Side chains at the interface of a minibinder and a DUF4286 family protein

Our target was a DUF4286 family protein from the Bacteroidota/Chlorobiota group, possibly a single domain of it.

The target sequence: MIYEVTVRVESHRNGDWVMWIHPHVSRVLATGCFHKATVEQALTNEPADIYEYVIRYSFCHLNDFYRYERDHAAAMRLEGIQFFGNAISATRRLLKQIS

The site lay along the target's helix from Glu69 to Gln82 and the loop and strand that follow. Facing it were the first two helices of a 90-residue, three-helix binder.

The starting binder: SAEQRRLDRFESALDDLAVAARTIRRRIEARRRLAAARPLYRLFRGIVALFRRQIDAVENDSEQMRRLKRAIERLERDVEELREMLDALD

Predicted complex (target, then binder):
């Protein structure tokens, strides 16, 4: 199962975000709720002043995600807001592999 | 527009802050995970102060901007209420 986070980053903060995202993902993995993460840049259909990224966190059971949401999610979301303020936005969804 | 997209991002971030305020309140009221509530509260307080400064710097008088000002004012009241609740635990 995948917890997918789509992040849109203003171009003037993009360099900061690319450097920041790796230690941030490590902190999310350190919660023990997810066993793998990938970060990918979207290459199509973005305004010139916006970069789009997709972070995928893998987990085995819904209870792992519920534990993340209960115990860690607020702190992790606030980390991004603290550093980037209104220069980023995020949307989130859960995905299940069906093939 | 670029300014419209920036204000939309402000609004999204303020919604996340409102969720954080409810999480902190719930932990204090339940007396559950209190050791984690104070660091989360301090982080929340710092971000609200940052956003107040950023919102005050925007020269815009739209309805969206007035909504953002009301939202940040509500969050500032949450900061004070949560502080009082944490202080009452001593």
């Amino acid at each position: 199962m995948i917890y997918e986070v789509t992040v849109r980053v203003e171009s003037h903060r993009n360099g900061d975000w690319v450097m920041w995202i790796h230690p941030h993902v490590s902190r999310v993995l350190a919660t023990g709720c997810f066993h793998k993460a990938t970060v990918e840049q979207a290459l199509t259909n973005e305004p010139a002043d916006i970069y789009e990224y997709v972070i995928r966190y893998s987990f085995c059971h819904l209870n792992d995600f519920y534990r993340y949401e209960r115990d860690h999610a607020a702190a992790m979301r606030l980390e991004g807001i603290q550093f980037f303020g209104n220069a980023i936005s995020a949307t989130r969804r859960l995905l299940k592999q069906i093939s | 527009s670029a300014e419209q997209r920036r204000l939309d991002r402000f609004e999204s971030a303020l919604d996340d802050l409102a969720v954080a305020a409810r999480t902190i309140r719930r932990r204090i009221e339940a007396r559950r995970r209190l050791a984690a509530a104070r660091p989360l509260y301090r982080l929340f307080r710092g971000i609200v102060a940052l956003f107040r400064r950023q919102i005050d710097a925007v020269e815009n008088d739209s309805e969206q901007m007035r909504r953002l000002k009301r939202a940040i004012e509500r969050l500032e009241r949450d900061v004070e209420e949560l502080r009082e609740m944490l202080d009452a635990l001593d």

All structures and effects here came from a prediction model rather than measurement, and real binding may differ. Each variant was made by replacements in the best design so far and compared with it.

The p.Phe10Val + p.Leu40Glu + p.Leu43Trp variant was predicted to reduce affinity greatly. Binder Phe10 had rested against target Asn86, while the two leucines covered target Ala74, Ala75, Leu78 and Gln82. Adding charge and bulk at this largely nonpolar patch may have hurt, but the variant could not be placed reliably, and no single replacement could be blamed.

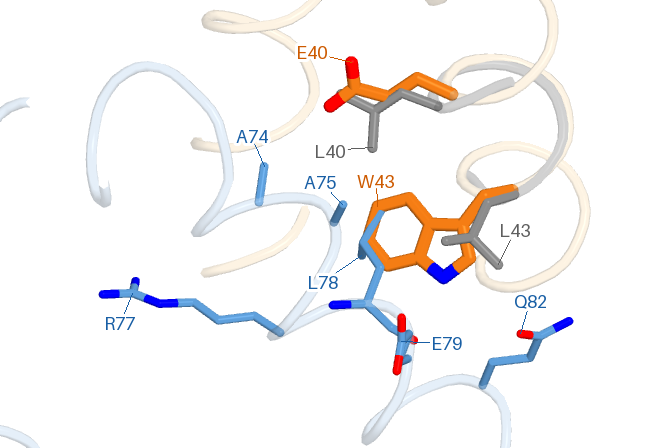
Binder p.Leu43Trp and p.Leu40Glu, laid onto the earlier design's pose near target Ala74, Ala75, Leu78 and Gln82, with old side chains gray, new ones orange and target residues blue. These views use one predicted model apiece and draw its polar contacts as dashes; some don't hold up in repeat predictions, and the text doesn't count them.

For this binder, p.Phe51Gln was binding-neutral in the model. The ring had lain against target Ile81 and Gly85; glutamine only grazed them and Asn86. Binder Ala13 gained contact with Ile81, perhaps compensating.

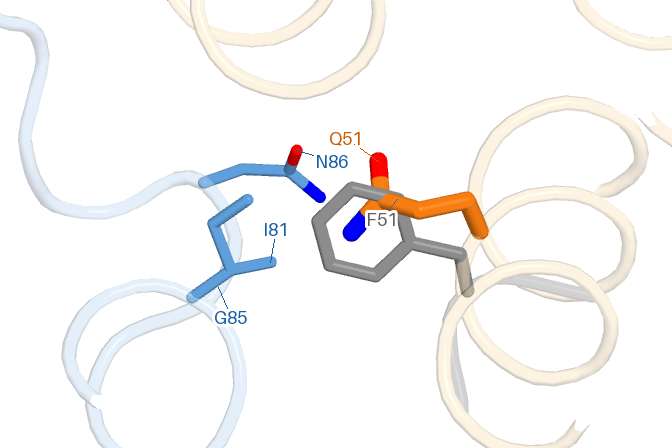
Binder p.Phe51Gln beside target Ile81, Gly85 and Asn86.

Predicted affinity following p.Asp16Arg turned out about the same. Aspartate had touched target Ile81, whereas the longer arginine hydrogen-bonded to the backbone of target Ile88. Nearby contacts were both gained and lost, so the charge reversal looked like an even trade.

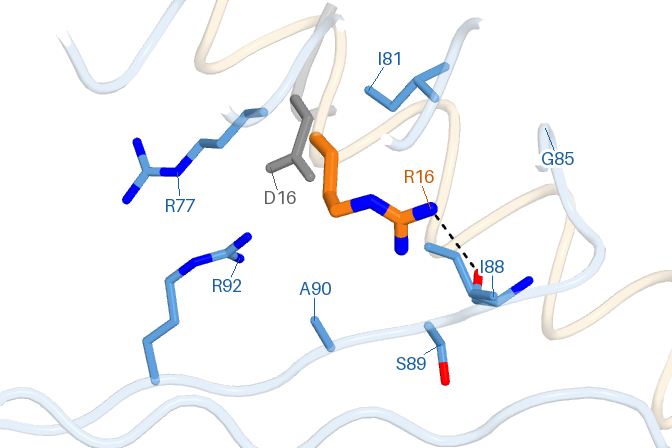
Binder p.Asp16Arg with target Arg77, Ile81, Ile88 and Arg92.

With p.Phe10Lys + p.Arg27Ala + p.Leu43Tyr, computed binding deteriorated. Alanine could not make binder Arg27's hydrogen bonds to the backbone of target Arg70 and Asp71, and the side chains facing target Asn86 and Leu78 changed too. The model found no trustworthy arrangement, leaving the cause unresolved.

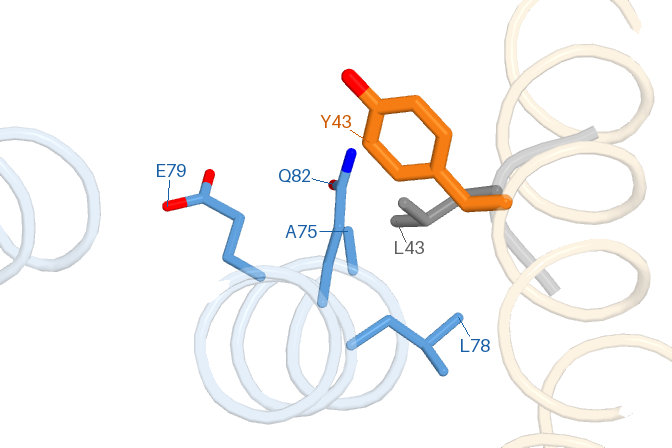
Binder p.Leu43Tyr near target Ala75, Leu78, Glu79 and Gln82.

For p.Ala71Arg, the predicted verdict was an improved binder. This position, in the binder's third helix, had no lasting contact with the target before or after, so contacts did not explain the gain. The variant became the best design so far.

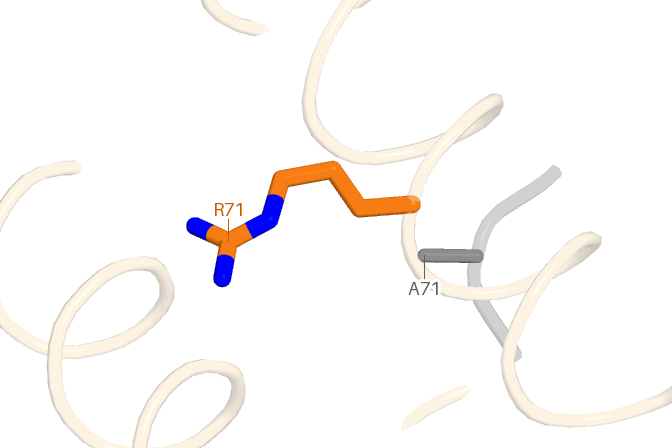
Binder p.Ala71Arg, with no target residue close enough to draw.

The p.Ile47Met variant was an affinity-neutral change in the prediction. Methionine kept isoleucine's contacts with target Ile81 and Gln82 but lost Leu78, while contacts from the binder's first helix shifted. Another nonpolar side chain seemed acceptable here, but we kept isoleucine.

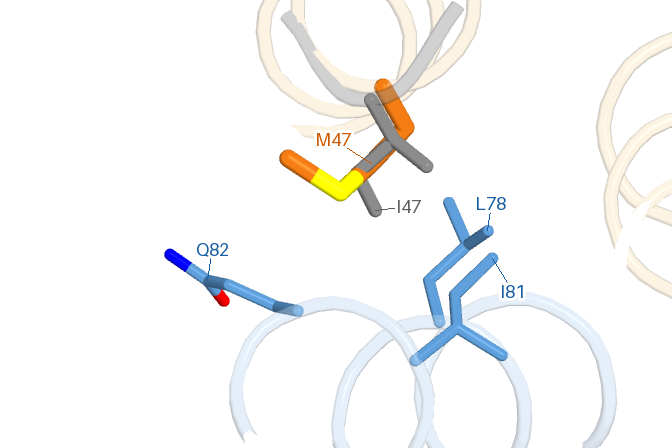
Binder p.Ile47Met beside target Leu78, Ile81 and Gln82.

The replacement p.Leu43Ala was expected neither to help nor to hinder binding. Leucine had leaned on target Leu78 and Gln82, and alanine hardly reached Leu78. Those contacts were apparently dispensable, a reminder that touching the target need not mean contributing much.

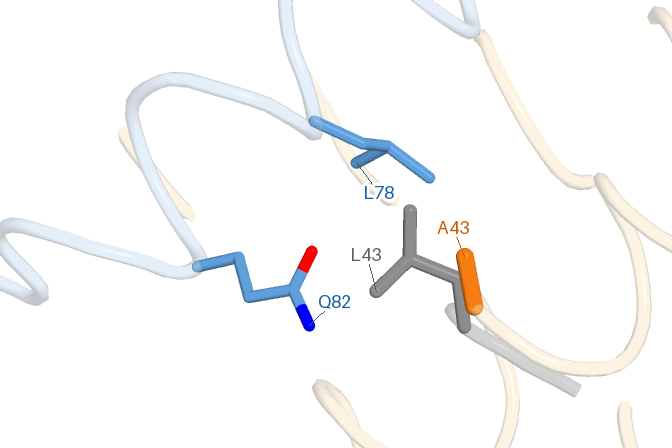
Binder p.Leu43Ala facing target Leu78 and Gln82.

Affinity following p.Arg9Leu + p.Arg33Asn + p.Gln54Leu was computed to be lower. Binder Leu9 still lay against the target, but lacked arginine's salt bridge to target Glu10 and hydrogen bond to the Asn86 backbone. Binder Asn33 gave up a salt bridge to target Asp71, and Leu54 lost a faint contact with target Asn86. The missing polar bonds were a plausible cause, though their shares could not be separated.

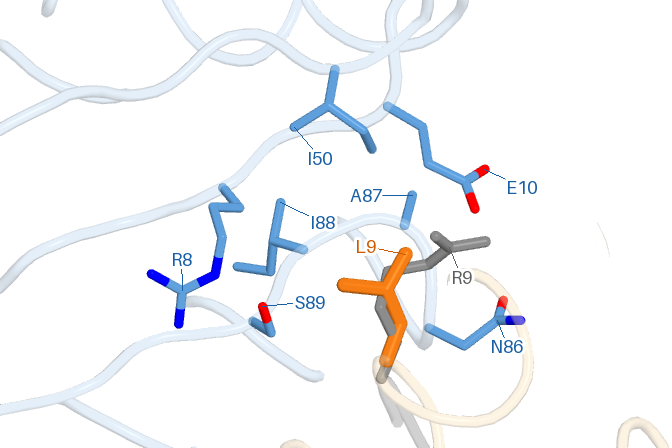
Binder p.Arg9Leu among target Glu10, Asn86, Ala87, Ile88 and Ser89.

With p.Arg33Gln, predicted binding stayed much as it was. In this binder loop, glutamine exchanged the salt bridge to target Asp71 for a hydrogen bond. A neutral donor seemed sufficient, which cast some suspicion on Arg9's removal in the previous variant, without proving it responsible.

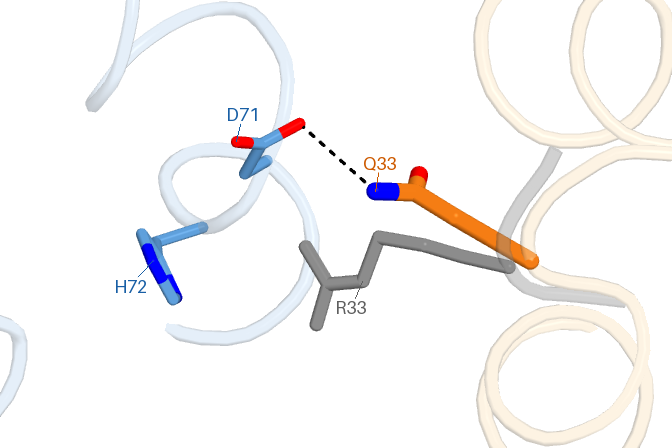
Binder p.Arg33Gln near target Asp71 and His72.

For p.Leu40Glu alone, the model's verdict was an impaired binder. Leucine had covered target Ala74 and Ala75, whereas glutamate just brushed Ala75 and Leu78. These small and greasy side chains offer a carboxylate no partner, which probably explained the loss and may have contributed to the first variant's.

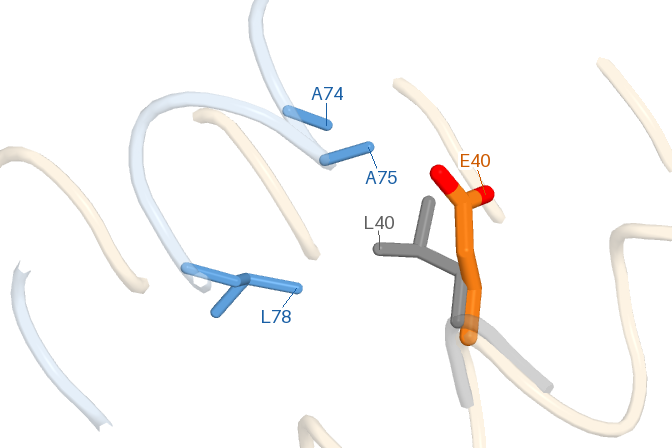
Binder p.Leu40Glu beside target Ala74, Ala75 and Leu78.

The p.Ser12Tyr variant left modelled affinity essentially level. Serine had touched target Ser89 and hydrogen-bonded to the Ala90 backbone. Tyrosine lost that bond but lay along target Ser89 and Thr91, so added surface may have offset it.

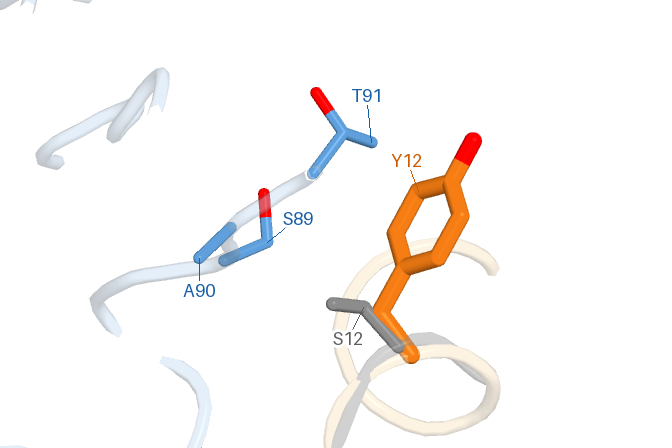
Binder p.Ser12Tyr along target Ser89, Ala90 and Thr91.

For this binder, p.Val19Phe was predicted to help binding greatly. Valine, in the first helix, had scarcely reached target Arg77. Phenylalanine settled against target Glu69, Ala73, Ala74 and Arg77. Alanines leave room on a helix surface, and the ring likely filled it, flanked by the carbon stems of the two charged residues. This became the best design so far.

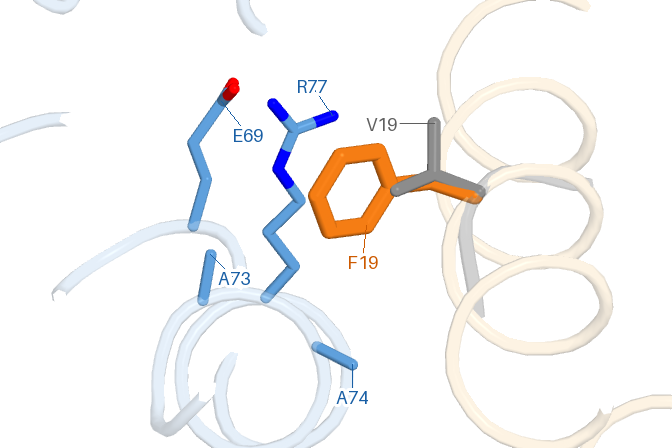
Binder p.Val19Phe with target Glu69, Ala73, Ala74 and Arg77.

Computed affinity following p.Arg6Lys was virtually unchanged. Both side chains only skimmed target Asn86, and swapping one positive residue for another at the margin presumably altered little.

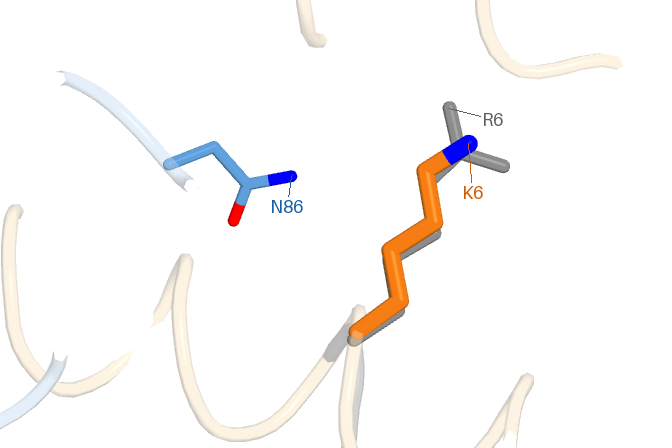
Binder p.Arg6Lys near target Asn86.

With p.Phe51Gln + p.Gln54Ser + p.Asp87Ala, predicted binding improved. Binder Phe51 had been resting on target Gly85 and Asn86; glutamine now hydrogen-bonded to Asn86, a natural pairing of amide-bearing residues. Binder position 54 remained in faint contact with that asparagine, and binder position 87, in the third helix, had no persistent contact either way. Since p.Phe51Gln alone had been neutral in an earlier design, the new bond could not simply take the credit. All three replacements were carried forward.

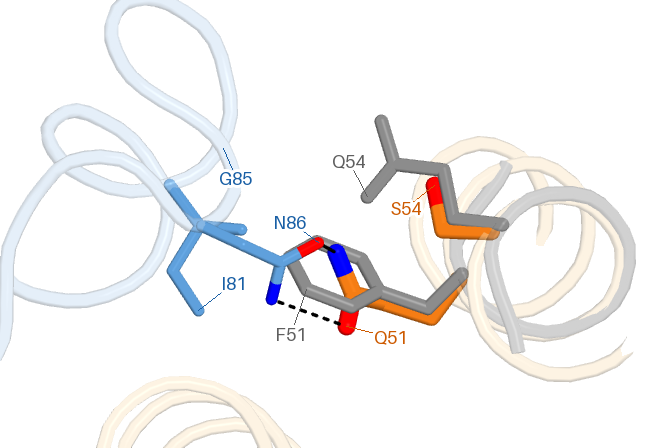
Binder p.Phe51Gln and p.Gln54Ser near target Ile81, Gly85 and Asn86.

For p.Ile47Arg, the prediction was a severely impaired binder. Arginine still met target Leu78, Ile81 and Gln82, and even added a hydrogen bond to Gln82. But binder Leu43 lost contact with target Leu78 and Gln82, and binder Arg33 no longer nestled against target Asp71. As methionine had been tolerated, the likely trouble was a bulky charged group on a hydrophobic patch, unsettling its neighbors.

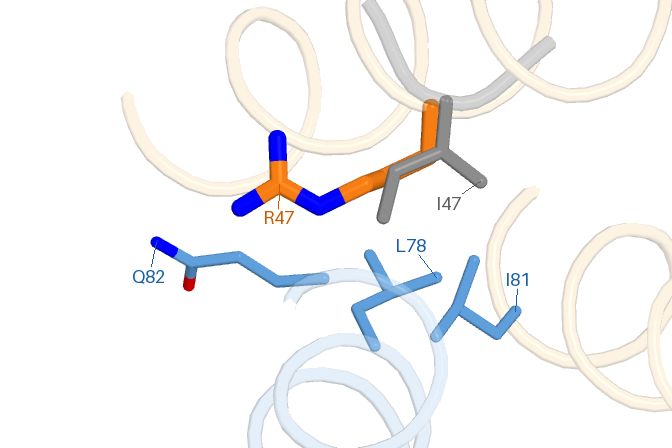
Binder p.Ile47Arg beside target Leu78, Ile81 and Gln82.

The p.Tyr41Phe variant was computed to be affinity-neutral. Although it sat in the binder's second helix, neither ring engaged the target consistently, so the lost hydroxyl had no evident role at the interface.

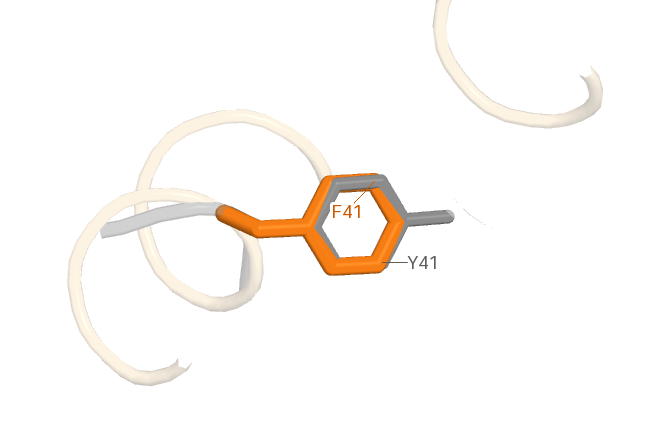
Binder p.Tyr41Phe, with no target residue within drawing range.

The replacement p.Arg5Val made no clear difference to expected binding. Arginine had touched target Pro47, and valine made only glancing contact with target Ile50. This end of the first helix appeared to contribute little.

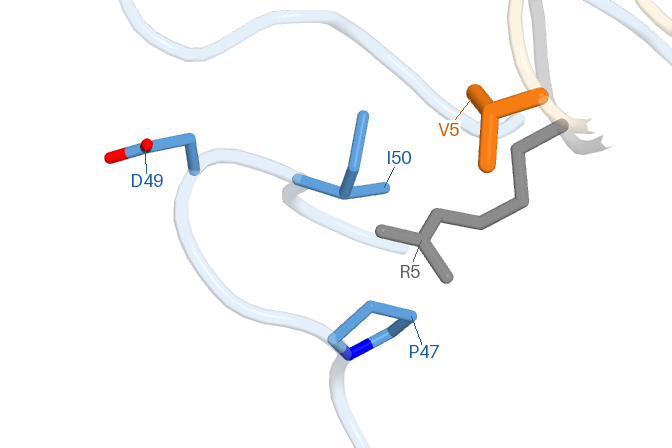
Binder p.Arg5Val near target Pro47, Asp49 and Ile50.

Predicted affinity following p.Ile72Leu came out about equal. This exchanged one hydrophobic isomer for another in the binder's third helix, and neither held any contact with the target.

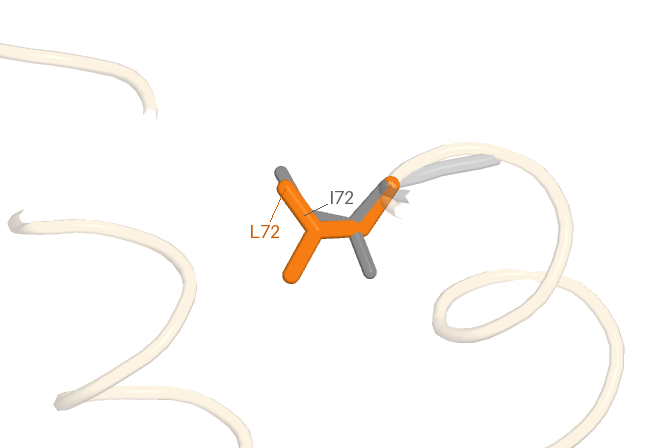
Binder p.Ile72Leu, with no target residue near enough to show.

The best design overall therefore carried p.Val19Phe + p.Phe51Gln + p.Gln54Ser + p.Ala71Arg + p.Asp87Ala. It was predicted to bind far better than the start, with a confidently modelled interface.

The final binder: SAEQRRLDRFESALDDLAFAARTIRRRIEARRRLAAARPLYRLFRGIVALQRRSIDAVENDSEQMRRLKRRIERLERDVEELREMLAALD

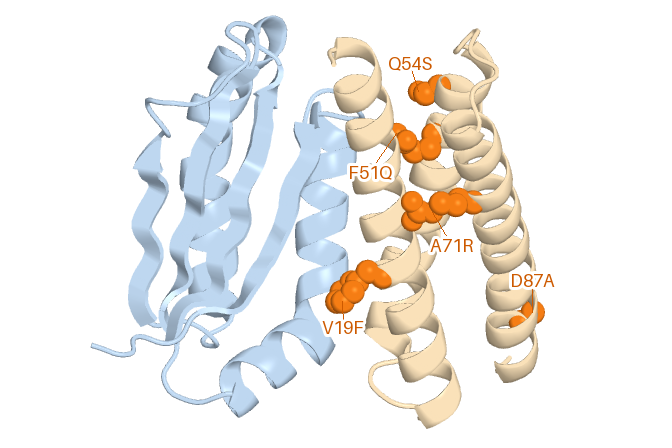
The whole final complex, with the target pale blue, the binder pale orange and side chains that differ from the start as orange spheres.

So what did this target want? The predictions favored nonpolar cover along its helix: an aromatic ring at binder position 19 over target Ala73, Ala74 and Arg77, leucine at binder 40 over target Ala74 and Ala75, and isoleucine or methionine at binder 47 against target Ile81 and Gln82. Binder position 43 could shrink to alanine without clear cost.

Around that core, the favored design kept polar partners. Binder Arg9 paired with target Glu10 and the Asn86 backbone, binder Arg27 with the backbone of target Arg70 and Asp71, and binder Gln51 with target Asn86, although none was shown individually to be essential. Binder Asp16 formed salt bridges with target Arg77 and Arg92, yet arginine had been tolerated there earlier, and either arginine or glutamine served at binder 33. Binder Arg71 was favored for reasons the contacts did not reveal.

Above all, the predictions argued against charge on the hydrophobic patch, namely glutamate at binder 40 or arginine at binder 47, even when it brought an extra hydrogen bond.